The target is cytochrome c oxidase assembly factor 5 from core chlorophytes, or possibly one domain of it.

Target sequence: MSKSCKGLLKELVKCLRESDCMKTEGKPISECAKEVPECQGLRNAYSACKRGQLDARSRLRGNKGY

The starting design is a helical minibinder of 89 residues: HSEAELRRMRHKRELRRMAEIALRMVRRFRRVLERGANLSAAERRRHFDDVQTAVATVQVLHAIYGIPPDAFMHFVEREFRDLRRLHNQ

The site is a helical surface where the target's Leu9, Val13, Leu16, Ile29 and Ala33 form a hydrophobic patch, accompanied by Arg17, Ser30 and Tyr46. The binder meets it with helix 2. Every structure and binding effect described here is computed, not measured. Each variant is compared with the parent sequence, the best design up to that point.

## Variant 1: D49A and A56F

In helix 2, Asp49 grazes the target's Arg17, while Ala56 just reaches its Val13 and Ile29. Set against the parent sequence, this variant is predicted to be a far stronger binder, and both edits carry forward.

Phe56 rests against target Arg17, Met22 and Ile29. Ala49 stays marginal, and binder Gln52 loses its packing against Arg17 but keeps the hydrogen bond. The ring probably covers surface that alanine left open, though neither edit is tested alone.

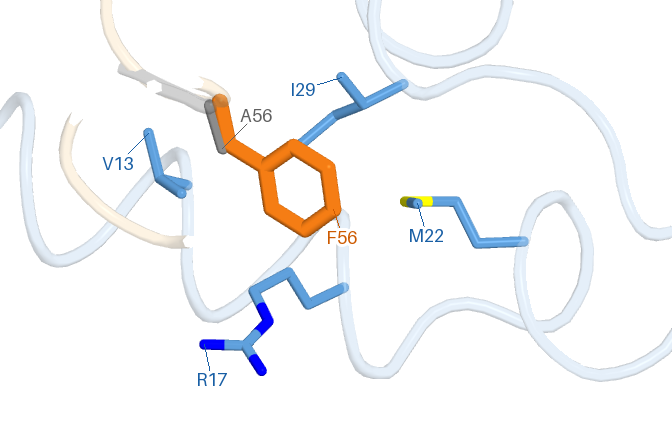
A56F beside target Val13, Arg17, Met22 and Ile29, with the old side chain gray, the new one orange and target residues blue. Each close-up shows one of several predicted models, with close polar atoms joined by dashes; a bond that most other predictions lack is treated as absent in the text.

## Variant 2: I64M

Ile64, late in helix 2, lightly brushes target Leu12 and Arg43. Carrying I64M, the binder is expected to bind much like the parent sequence, which stays. Methionine settles against target Leu12 and Tyr46, but the added contact brings no clear benefit.

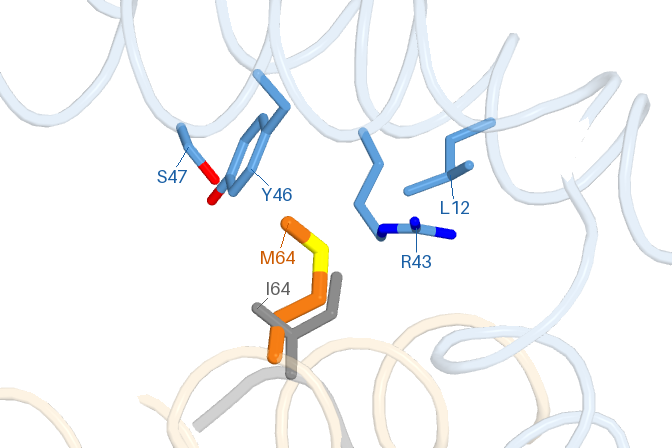
I64M with target Leu12, Arg43, Tyr46 and Ser47.

## Variant 3: Q52Y and I64W

Gln52 in helix 2 hydrogen-bonds to target Arg17, and Ile64 skims target Leu12 and Arg43. Predicted binding is severely impaired, and the edits are dropped. No reliable pose emerges. Losing the hydrogen bond or crowding the interface with tryptophan could be responsible.

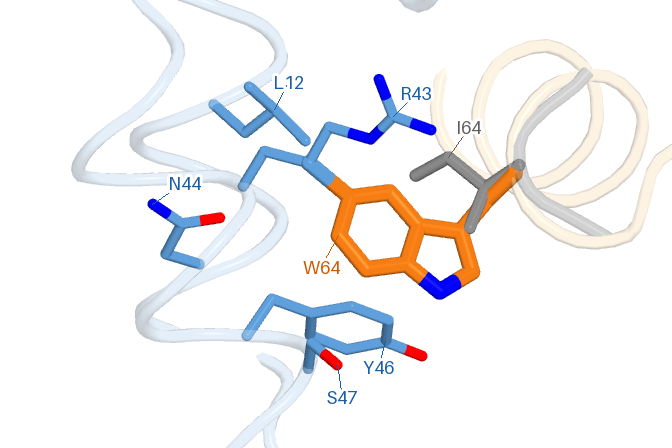
I64W among target Leu12, Arg43, Asn44, Tyr46 and Ser47.

## Variant 4: M18S and I64V

Met18 in helix 1 has no lasting target contact, and Ile64 only skirts target Leu12 and Arg43. These edits make no appreciable difference to computed binding and are not kept.

Val64 lies against target Arg43 and Tyr46, and binder Arg7 reaches target Leu54. Binder Ala63 trades its contact with target Ser30 for a backbone hydrogen bond to Arg43. These shifts may offset one another.

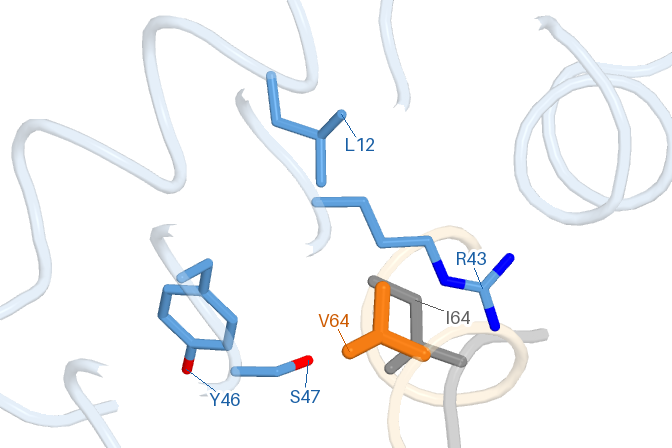
I64V with target Leu12, Arg43, Tyr46 and Ser47.

## Variant 5: A41S and A71E

Neither Ala41 in helix 2 nor Ala71 in helix 3 steadily touches the target. Once both edits are introduced, the modelled binder is neither tighter nor weaker, so the parent sequence stands. The new polar side chains also lack steady contacts, which likely explains the tolerance.

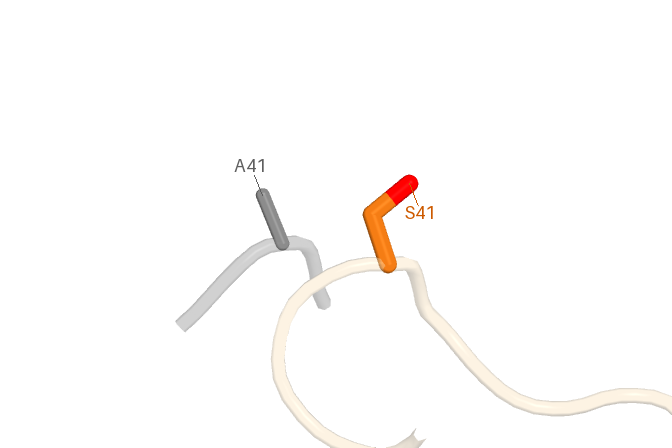
A41S, with no target residue near enough to draw.

## Variant 6: A49E and L61F

In helix 2, Ala49 sits at the fringe of target Arg17, and Leu61 nestles against target Leu9 and Tyr46. Compared with the parent sequence, this variant is a much weaker predicted binder and is set aside. Its placement is uncertain. Phenylalanine may fit poorly in leucine's space, although the glutamate could contribute.

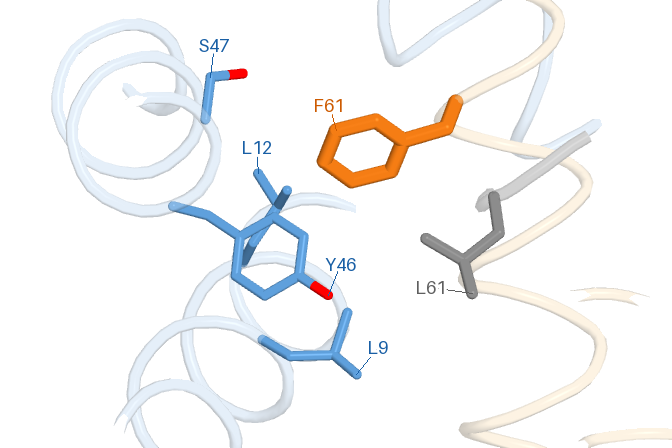
L61F near target Leu9, Leu12, Tyr46 and Ser47.

## Variant 7: T57F and V60E

Along helix 2, Thr57 contacts target Leu9, and Val60 sits among target Val13, Leu16 and Ile29. With these edits, the binder is expected to bind far worse, and neither is retained. There is no dependable pose. Burying a charge in the hydrophobic patch is a likely cost, and the added ring may crowd it too.

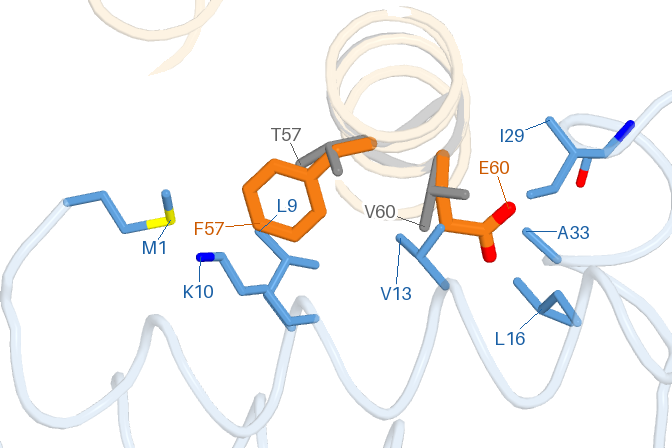
V60E and T57F overlaid on the earlier design's pose, near target Leu9, Val13, Leu16 and Ile29.

## Variant 8: F56D and A63Y

Phe56 covers target Arg17, Met22 and Ile29, while Ala63, further along helix 2, meets target Ser30. Computed binding is greatly impaired, so the parent sequence stays.

Asp56 forms a salt bridge with Arg17 and still touches Ile29. Tyr63 reaches target Ala33, Lys34 and Arg43, hydrogen-bonding to the last. However, binder Gln52 loses its bond to Arg17, and Val60 leaves target Leu16. The new polar contacts apparently cannot repay the disturbed packing, though either edit could be at fault.

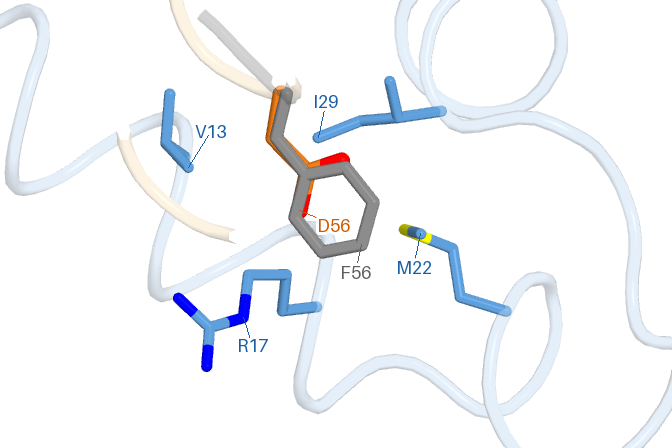
F56D beside target Val13, Arg17, Met22 and Ile29.

## Variant 9: V60M and A63Q

Val60 occupies the target's Val13, Leu16 and Ile29 patch, and Ala63 adjoins target Ser30. The edits are predicted to make binding far worse and are discarded. The binder cannot be placed reliably. Both side chains are longer and may hold helix 2 off the target.

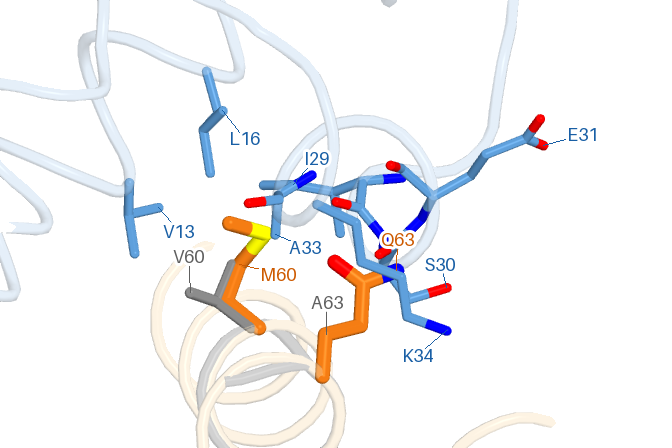
V60M and A63Q overlaid on the earlier design's pose, near target Val13, Leu16, Ile29, Ser30 and Ala33.

## Variant 10: A63I

Ala63 rests on target Ser30. With A63I in place, the binder becomes neither tighter nor weaker in the prediction, and alanine stays. Isoleucine keeps Ser30 and adds target Ala33 and Lys34, suggesting room for some bulk but little reward for it.

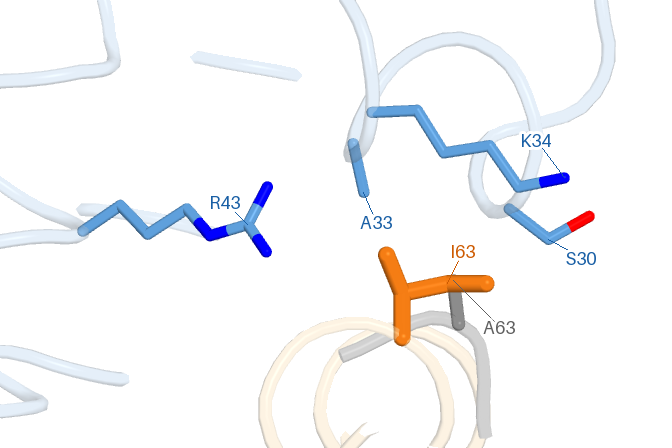
A63I with target Ser30, Ala33, Lys34 and Arg43.

## Variant 11: A49L

Ala49 makes only glancing contact with target Arg17. Set against the parent sequence, this variant is a roughly equivalent predicted binder and is not adopted. Leu49 finds no steady partner, consistent with a peripheral position. Elsewhere, binder Val60 gains target Ala33, and Gln52 loses its hydrogen bond to Arg17.

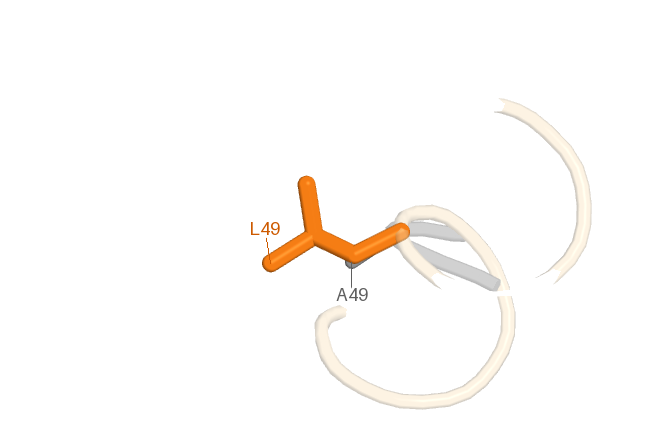
A49L, with no target residue close enough to show.

## Variant 12: M18V and V60F

Met18 lacks a steady target partner, whereas Val60 engages target Val13, Leu16 and Ile29. Carrying both edits, the binder is modelled to bind far worse than the parent sequence, which remains. No trustworthy pose results. An oversized ring at position 60 is the likelier cause, since variant 4 tolerates a change at 18.

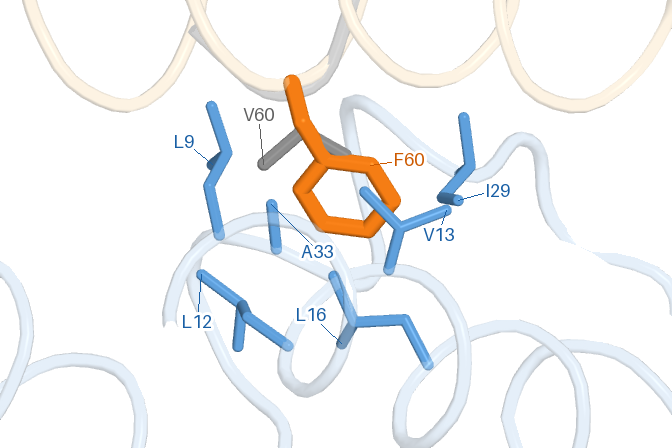
V60F overlaid on the earlier design's pose, among target Leu12, Val13, Leu16, Ile29 and Ala33.

## Variant 13: E14M and A63R

Glu14 in helix 1 faintly touches target Tyr46, and Ala63 sits against target Ser30. Predicted binding is heavily impaired, and both edits are dropped. The pose is unresolved. Arginine may be too long, or repelled by target Lys34, but removing the glutamate may also matter.

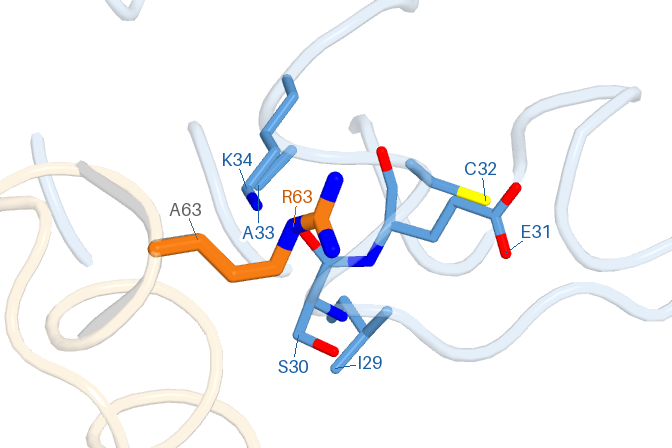
A63R overlaid on the earlier design's pose, near target Ser30, Glu31, Ala33 and Lys34.

## Variant 14: T57I

Thr57 leans on target Leu9. T57I is predicted to make the design bind better, and it joins the parent sequence.

Ile57 keeps the Leu9 contact. It is branched like threonine but has no hydroxyl, which probably suits this nonpolar neighbor. Binder Glu14 gains a hydrogen bond to target Tyr46, binder Thr53 loses one to target Arg17, and Val60 shifts from target Val13 to Ala33.

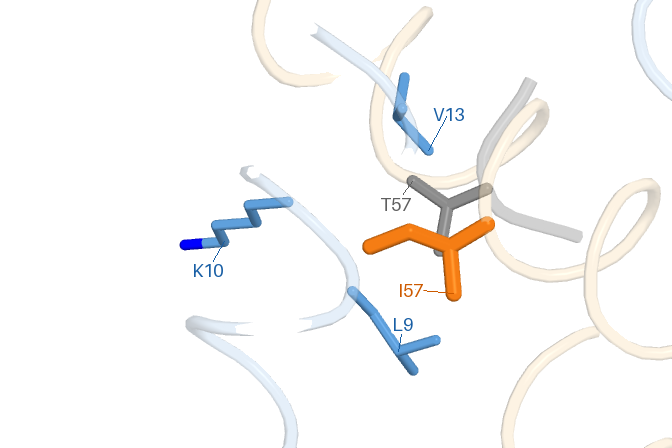
T57I beside target Leu9, Lys10 and Val13.

## Variant 15: A63L

Ala63 now touches target Ser30 and Lys34. Once A63L is introduced, the design becomes a far weaker predicted binder, so alanine stays.

Leu63 contacts target Ala33, Lys34 and Arg43. Binder Phe56 and Ile64 gain packing, but Glu14 loses its hydrogen bond to target Tyr46 and a salt bridge to target Lys50, and Val60 loses target Leu12. Isoleucine is tolerated in variant 10, on an earlier parent, so leucine's shape may be what displaces the binder.

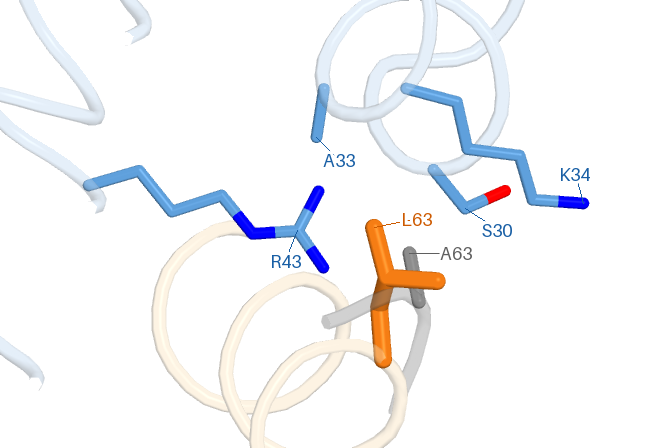
A63L with target Ser30, Ala33, Lys34 and Arg43.

## Variant 16: F56L and I64M

Phe56 now lies against target Val13, Arg17 and Ile29, and Ile64 against target Arg43. Relative to the parent sequence, this variant is a stronger computed binder, and both edits carry forward.

Both new residues keep the same partners. Binder Arg10 gains target Leu54, while Glu14 loses its salt bridge to target Lys50. These contacts do not readily explain the gain. I64M alone is neutral on an earlier parent, which hints at a better fit for Leu56, but the edits may act together.

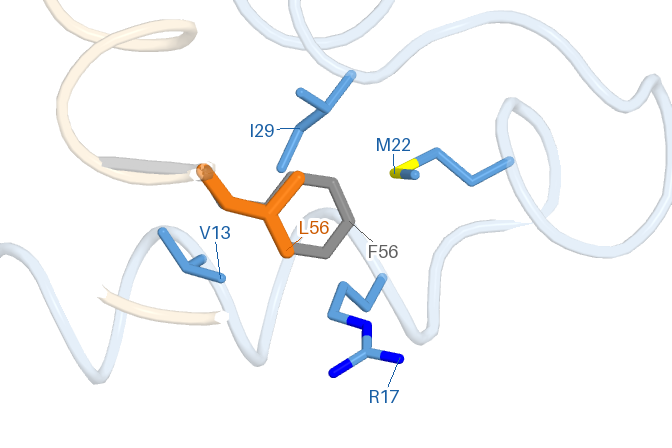
F56L beside target Val13, Arg17, Met22 and Ile29.

## Variant 17: R10F

Arg10 in helix 1 lies along target Leu54. Carrying R10F, the binder is expected to bind worse than the parent sequence, and arginine stays. Phe10 keeps Leu54, Glu14 regains its salt bridge to target Lys50, and binder Tyr65 hydrogen-bonds to target Tyr46. The contacts leave the decline unexplained.

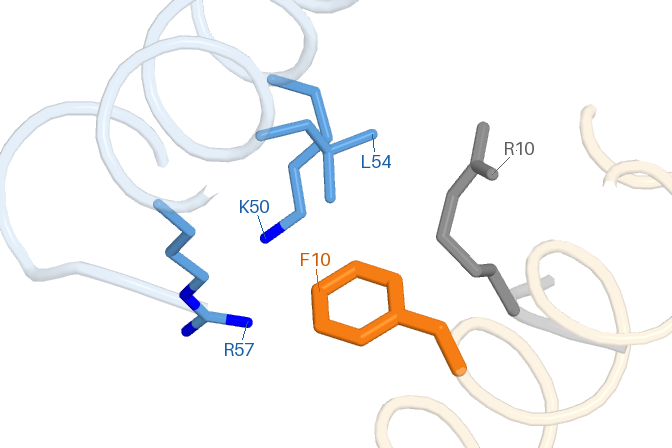
R10F near target Lys50, Leu54 and Arg57.

## What this target wants

Variant 16 is the best overall and is predicted to bind far better than the start, from which it differs by D49A, A56L, T57I and I64M.

Final sequence: HSEAELRRMRHKRELRRMAEIALRMVRRFRRVLERGANLSAAERRRHFADVQTAVLIVQVLHAMYGIPPDAFMHFVEREFRDLRRLHNQ

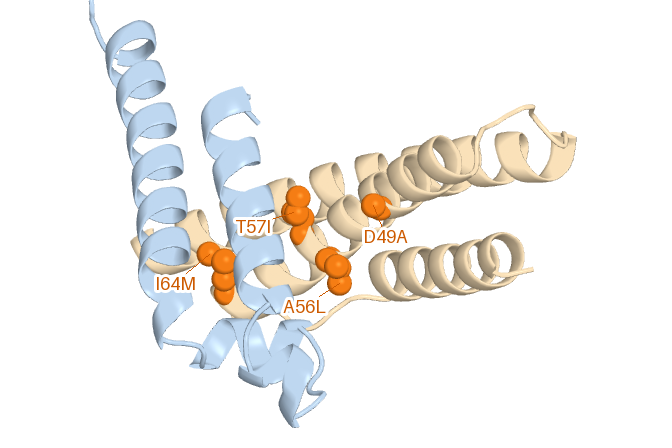
The final complex, with the target pale blue, the binder pale orange and side chains that differ from the start as orange spheres.

The predictions favor a hydrophobic face of moderately sized side chains on binder helix 2. Leucine or phenylalanine at 56 covers target Val13, Arg17 and Ile29. Ile57 and Leu61 meet target Leu9, Val60 fits against target Leu16 and Ile29, and Ala63 suffices beside target Ser30. Position 64 accepts methionine, isoleucine or valine.

Around this core, binder Gln52 and Glu14 hydrogen-bond to target Arg17 and Tyr46, respectively, and binder Gln59 adjoins target Ile29. Arginine is favored over phenylalanine at binder position 10, while 18, 41, 49 and 71 tolerate some change.

The predictions disfavor leucine at 63. They also warn, from paired edits only, against larger or charged residues at 60, aspartate at 56, tyrosine, glutamine or arginine at 63, and aromatic rings at 52, 57, 61 or 64. Fit appears to matter more here than added contacts.